Student: The target is Activator of Hsp90 ATPase homologue 1/2-like C-terminal domain-containing protein, from bacteria.

Target sequence: MTTTSHRTATTSDRELVLTRHIEAPREKLFKAWTTPELLTQWFAPKPWSTPRAELDVRPGGANFVVMRGPDGTDFPNRGVYLEVVPNERLVFTDAYTEAWKPSEKPFMTVVLTFEEEAGPNGPGTRYTARVMHWTVADREAHEKMGFHEGWGQCTDQLAELVGAPKPTA

Starting minibinder: RKMTKKDRKKLKKILKALKKSVENSNDNAKEFYEKLKDKVDNDGDADLDDVISLIEFMFWMYGVGSDEAMELLEELK

Structure prediction before any mutation:
């Protein structure tokens, strides 16, 4: 007997996932991710800052973000968007530094989803960051080096920007 | 904290321990590493805690690391 199964969502051993309820409309969270003047206010985990962002938010568009260390040194980061579904889904990767220019070695692809979710104080967002790596070793290294702490702090900063209380699991 | 000669020597050892991981990393991580290396090698006024923060940022942002580098960093902290 052969059973045909529907495609199932499986957690890859190469993925790290952070999900939170944020007491804000998903439109505000999506705007905070896709508006350079907002991204610069929350993105880098303190004591780092984000002095500059240039975001061409479309499939194949360039993603350029400068992060500034506590010593004042600037570190540019380049990638591209793969998928943009307004207020629902945003996907970007470091596998390309420009639309058609492969990076020497990719590290991660980030899938953000913003789903409407009822919360204790009214409607909010189930915010999920699914970070996919090319190897198990890269995923293990990322987790050991502080993925949950870093993305958690950045997510707290996002919530603060949009006027929401601290996100919950 | 002010960086001593001993601290700088240990930082150089950390950077050496990270070199292979960085060579196998993406362009963003390589650029970060080169700026970090320049600061450790050439900035006589560098603050130790700032450099530790840069190293930890490289770890979690780019997944660059090694057990040796982490152990050496903990000794500085």
């Amino acid at each position: 007997m052969t059973t045909t199964s529907h495609r199932t969502a499986t957690t890859s051993d190469r993925e790290l996932v952070l999900t939170r309820h944020i007491e804000a409309p998903r439109e505000k969270l999506f705007k905070a991710w896709t508006t350079p003047e907002l991204l610069t206010q929350w993105f880098a985990p303190k004591p780092w800052s984000t002095p500059r962002a240039e975001l061409d938010v479309r499939p194949g568009g360039a993603n350029f973000v400068v992060m500034r260390g506590p010593d004042g040194t600037d570190f540019p980061n380049r990638g591209v968007y793969l998928e943009v579904v307004p207020n629902e889904r945003l996907v970007f990767t470091d596998a390309y530094t420009e639309a058609w220019k492969p990076s020497e070695k990719p590290f991660m692809t980030v899938v953000l989803t913003f789903e409407e979710e009822a919360g204790p104080n009214g409607p909010g967002t189930r915010y999920t960051a699914r970070v996919m790596h090319w190897t198990v070793a890269d995923r293990e290294a990322h987790e050991k080096m502080g993925f949950h702490e870093g993305w958690g702090q950045c997510t707290d900063q996002l919530a603060e920007l949009v006027g929401a209380p601290k996100p919950t699991a | 904290r002010k960086m001593t000669k001993k601290d700088r020597k240990k930082l150089k050892k950390i950077l050496k321990a990270l070199k292979k991981s960085v060579e196998n990393s993406n362009d963003n991580a390589k650029e970060f590493y080169e700026k970090l290396k320049d600061k450790v090698d050439n900035d006589g006024d560098a603050d130790l805690d700032d450099v530790i923060s840069l190293i930890e940022f490289m770890f979690w942002m780019y997944g660059v690391g090694s057990d040796e580098a982490m152990e050496l960093l903990e000794e500085l902290k």

Tutor: All structures and binding effects discussed here are predicted by computer, not measured in a laboratory.

Student: What does F57W do in the binder's third helix?

Tutor: It is expected to reduce affinity. Phe57 rests against the target's Pro45, Trp48 and Met67, whereas the tryptophan design has no reliable placement on the target. The larger ring may not fit this nonpolar patch, so Phe57 stays.

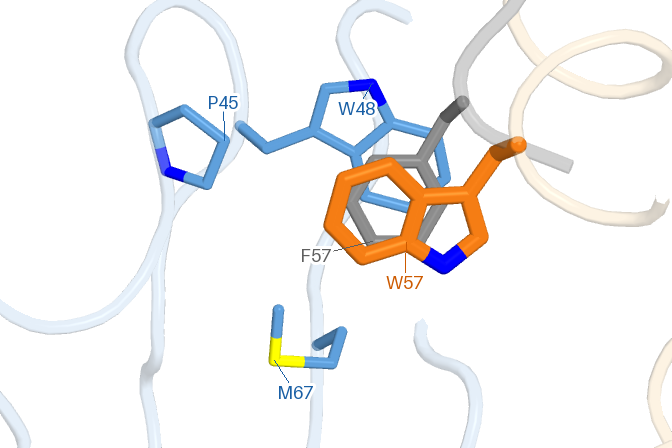
F57W beside target Pro45, Trp48 and Met67, with the old side chain gray, the new one orange and target residues blue. The close-ups each come from a single predicted structure, whose polar contacts are dashed; the text counts only contacts that most of the models share.

Student: And D27S, in helix 2?

Tutor: It is predicted to be tolerated, without benefit. Serine removes a negative charge near the target's Glu104 but hardly reaches that residue, while binder Trp60 gains contact with target Trp151. The starting sequence remains the working design.

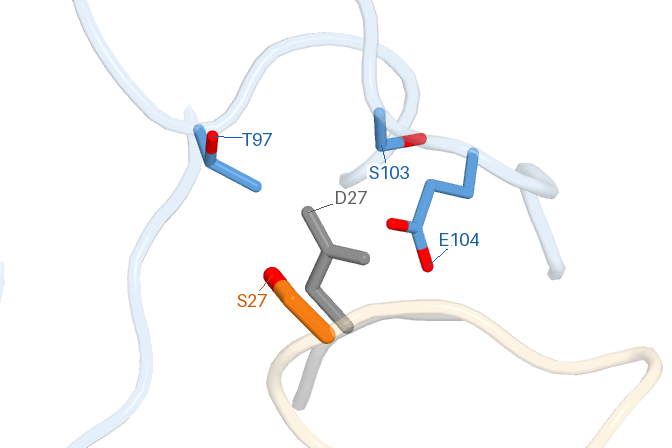
D27S with target Thr97, Ser103 and Glu104.

Student: What about N26L, in the loop before that helix?

Tutor: This design underperforms in silico and is dropped. Asn26 hydrogen-bonds to the target's Asp94, and its backbone pairs with that of target Lys105. Leucine gives no dependable pose, perhaps because a branched, greasy side chain suits this polar spot poorly.

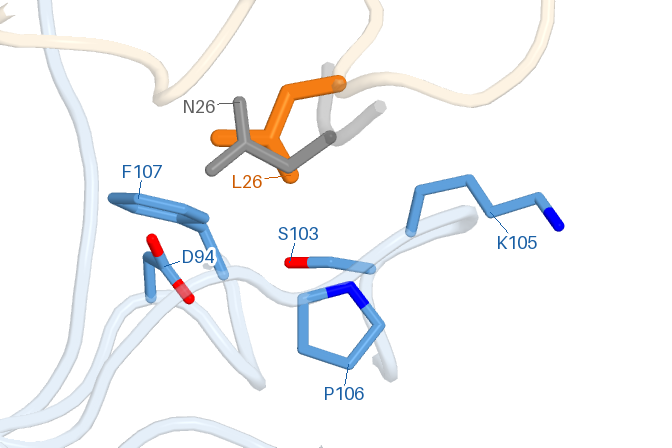
N26L with target Asp94, Lys105 and Phe107.

Student: How does D50S+L54Y fare in helix 3?

Tutor: The pair is computed to be neutral and is not kept. Ser50 retains Asp50's contact with target Asp71 but loses Pro70. Tyr54 still meets target Trp48, trades Leu54's contact with Phe75 for the target's Gly69 to Asp71 stretch, and hydrogen-bonds to Asp71. Binder Lys39 stops packing there, so gains and losses may cancel.

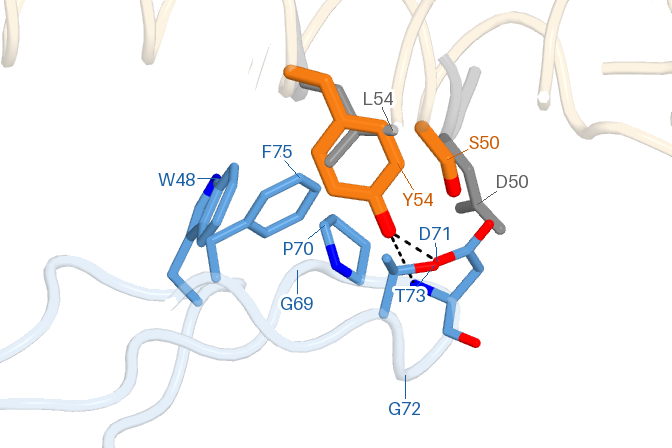
D50S+L54Y with target Trp48, Pro70, Asp71 and Phe75.

Student: And M70D, in helix 4?

Tutor: Affinity is expected to stay about the same. Met70 lies against the target's Lys144 and Met145, and aspartate exchanges that packing for a salt bridge to Lys144. The trade appears even, and Met70 remains.

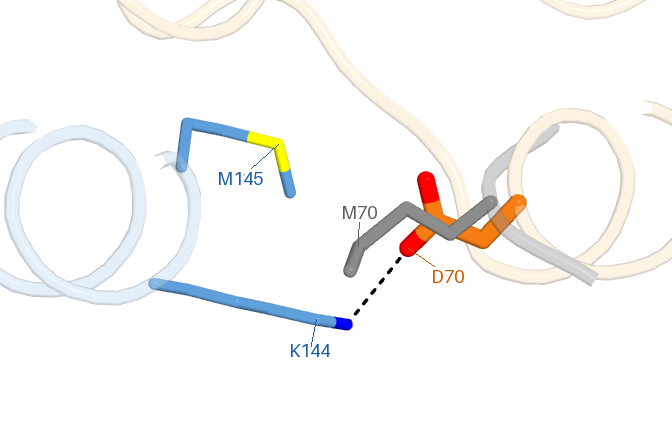
M70D with target Lys144 and Met145.

Student: What happens with N26K+D27Q?

Tutor: It is predicted to destabilize the complex and is set aside. The mutations replace the asparagine bonded to target Asp94 and remove the charge near target Glu104. That sounds suitable for acidic neighbors, but no trustworthy pose emerges to explain the result or single out either mutation.

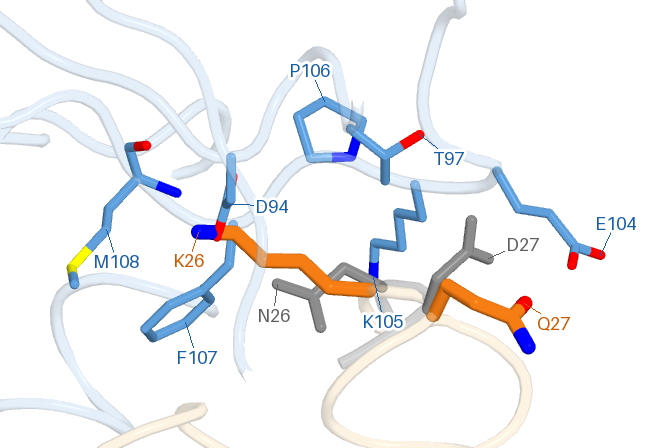
N26K+D27Q laid onto the earlier design's pose, near target Asp94, Glu104 and Lys105.

Student: What about F57A+F59I, in helix 3?

Tutor: This pair is predicted to be severely damaging, so both phenylalanines stay. Phe57 covers the target's Pro45, Trp48 and Met67, and Phe59 touches its Met145; the new design cannot be placed with confidence. Alanine plausibly leaves a hydrophobic gap, though isoleucine may contribute too.

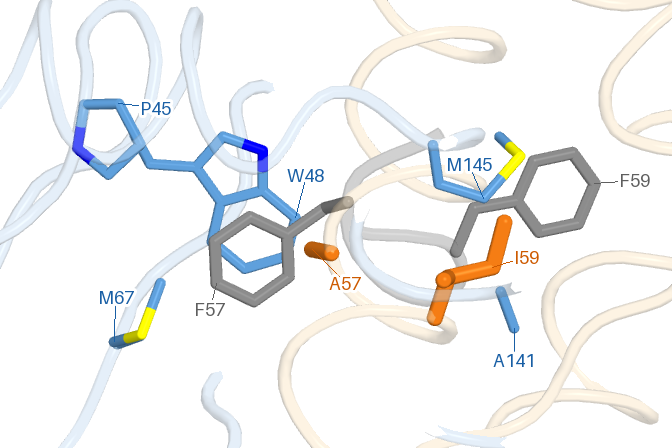
F57A+F59I with target Pro45, Trp48, Met67 and Met145.

Student: What does N26S do in the loop?

Tutor: It is expected to enhance affinity and joins the working design. Asparagine's hydrogen bonds disappear, and serine only grazes the target's Asp94, Lys105, Pro106 and Phe107, so these contacts do not explain the gain. Given the leucine and lysine designs, a small side chain may let the loop settle more easily.

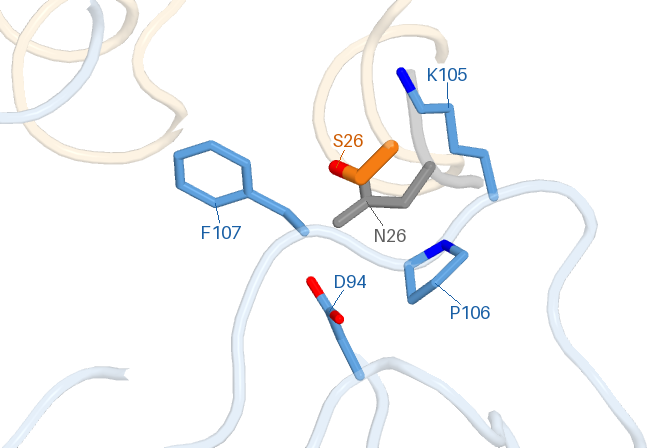
N26S with target Asp94, Lys105, Pro106 and Phe107.

Student: And K35H+D50L, across helices 2 and 3?

Tutor: That is computed to be highly unfavorable and is discarded. Lys35 hydrogen-bonds to the backbone of target Asp74 and lies along Phe75, while binder Asp50 borders target Asp71. The new arrangement is uncertain. Histidine may lack lysine's reach, or leucine may be awkward beside the charged loop.

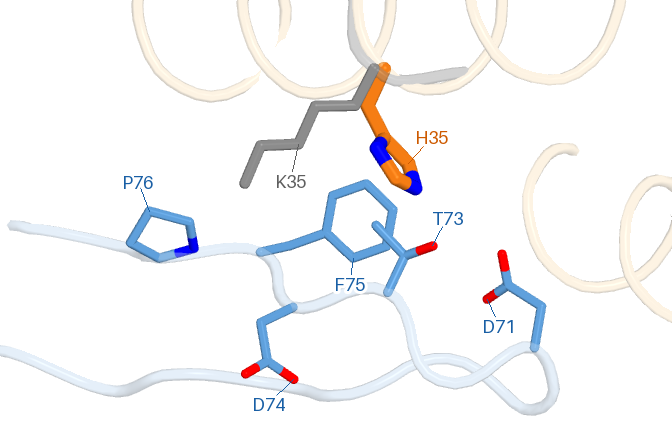
K35H laid onto the earlier design's pose, near target Asp74 and Phe75.

Student: How about D27P+L54S?

Tutor: It underperforms the working design in silico and is not adopted. By now, Asp27 touches the target's Ser103 and Glu104 and hydrogen-bonds to the backbone of Glu104 and Lys105. Proline loses those bonds, simply resting against target Thr97 and Ser103. Ser54 keeps target Trp48 but loses Phe75. Either loss could matter.

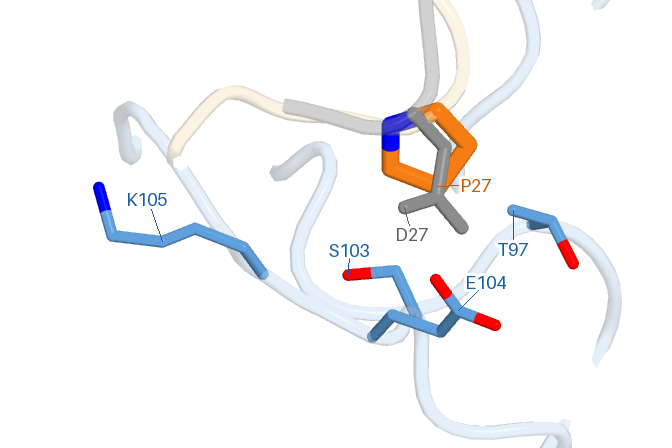
D27P with target Thr97, Ser103, Glu104 and Lys105.

Student: What does F59M do?

Tutor: It is predicted to stabilize the complex greatly and is carried forward. Both side chains contact target Met145. Elsewhere, binder Asn28 gains a hydrogen bond to target Asn77, and Trp60 gains one to the backbone of target Gly146, while binder Tyr62 stops packing against Asn77. Flexible methionine may allow the binder to seat better.

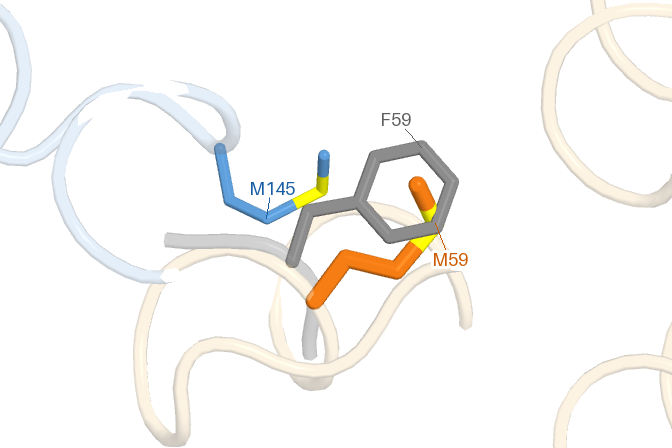
F59M with target Met145.

Student: And W60E, next door?

Tutor: The mutation is expected to reduce affinity sharply, so Trp60 stays. Tryptophan spans the target's Pro45, Gly146 and Gly150. Glutamate touches target Met145 and Gly146 and bonds to the backbone of Gly150 instead of Gly146, but loses Pro45. Binder Asp27 and Asn28 also lose hydrogen bonds. A broad ring probably covers this glycine-lined surface better than a charged group.

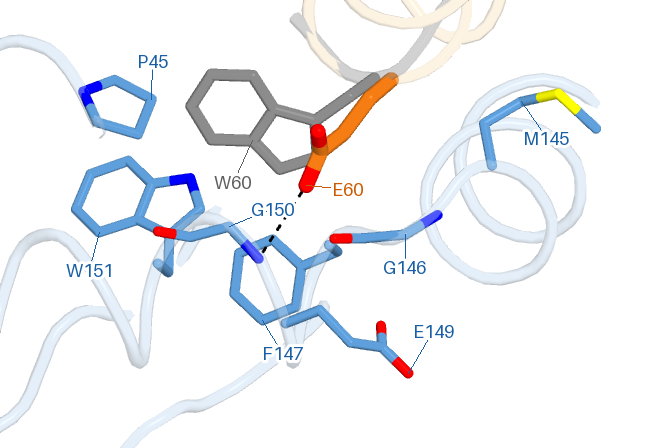
W60E with target Pro45, Met145, Gly146 and Gly150.

Student: What about D50F?

Tutor: It is predicted to be very damaging and is rejected. Aspartate contacts target Asp71, and phenylalanine adds Pro70. At target Asn77, binder Tyr62 regains packing while Asn28 loses its hydrogen bond. The local contacts hardly explain so large an effect, though bulk here may shift the binder.

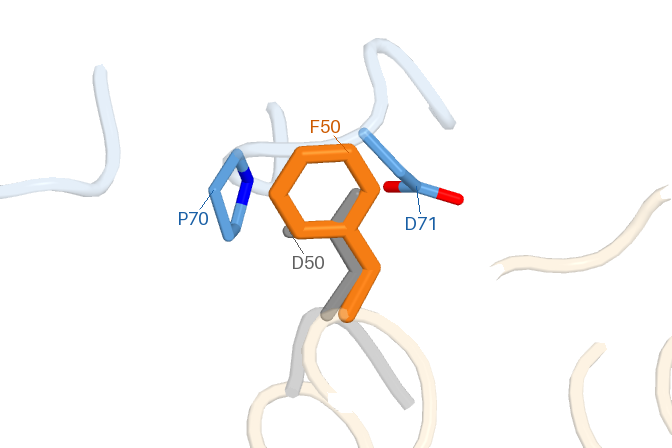
D50F with target Pro70 and Asp71.

Student: How does L54A+M61F fare in helix 3?

Tutor: The pair is predicted to be advantageous, and both mutations are kept. Ala54 retains target Trp48 but gives up Asp71 and Phe75, while Phe61 adds target Phe43 to the existing Met67 contact. There are apparent costs: binder Asp50 nears the like charge of target Asp71, binder Lys39 and Met70 lose some packing, and Trp60 loses its bond to target Gly146. The aromatic contact may outweigh these, but neither mutation is assessed alone.

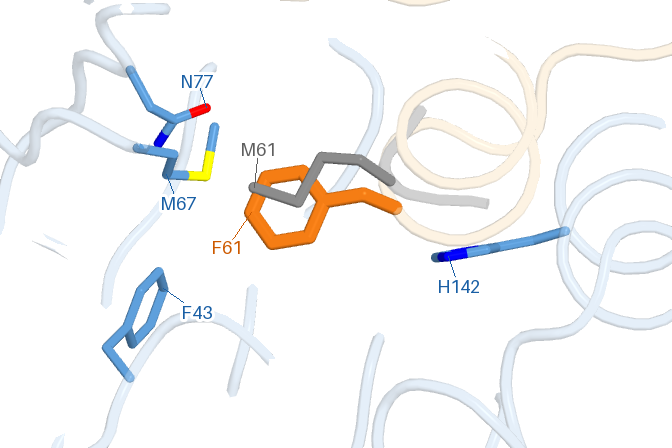
M61F with target Phe43 and Met67.

Student: And N28E+E31W, in helix 2?

Tutor: This design underperforms badly in silico and is dropped. Asn28 hydrogen-bonds to the target's Asn77 and Arg78 backbone, while Glu31 touches target Pro76 and forms a salt bridge with Arg78. No credible pose results. Disruption of that polar network is a likely cause, with each mutation's share unknown.

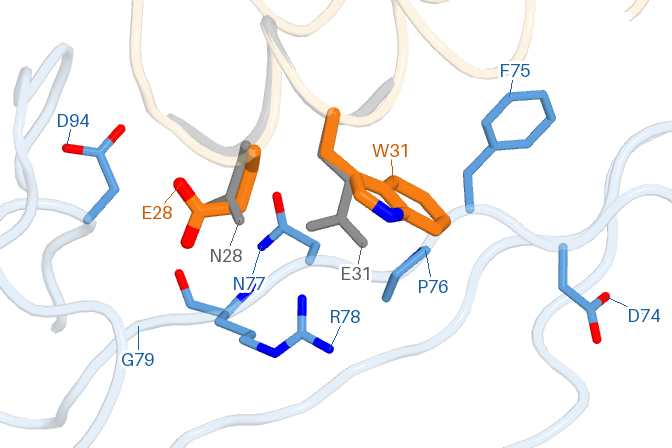
N28E+E31W laid onto the earlier design's pose, near target Pro76, Asn77 and Arg78.

Student: Which design comes out best overall?

Tutor: N26S+L54A+F59M+M61F, which far outperforms the start in silico and has a confidently predicted interface.

Final sequence: RKMTKKDRKKLKKILKALKKSVENSSDNAKEFYEKLKDKVDNDGDADLDDVISAIEFMMWFYGVGSDEAMELLEELK

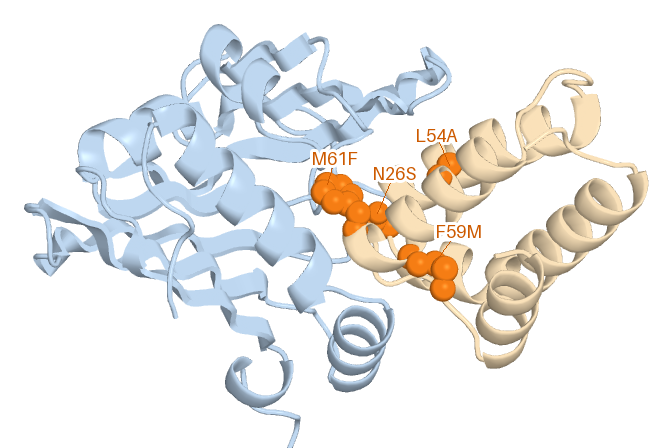
The final complex, with the target pale blue, the binder pale orange and side chains that differ from the start as orange spheres.

Student: So what does this target want from a binder?

Tutor: The predictions favor a hydrophobic face on helix 3: Phe57 against target Pro45, Trp48 and Met67, Trp60 over target Pro45, Gly146 and Gly150, and flexible Met59 on target Met145. Phe61, reaching target Phe43, is favored together with small Ala54.

Around that face, they favor a small serine at binder position 26 and retain polar partners on helix 2. Asp27, Asn28 and Lys35 bond to the target's backbone, while Glu31 and Lys39 pair with target Arg78 and Asp71, respectively.

They argue against tryptophan at binder position 57, glutamate at 60, leucine at 26 and phenylalanine at 50. Paired mutations also suggest caution about shrinking Phe57 or replacing helix 2's polar partners. Extra contacts alone do not ensure higher predicted affinity; how a side chain fits the whole interface appears to matter more.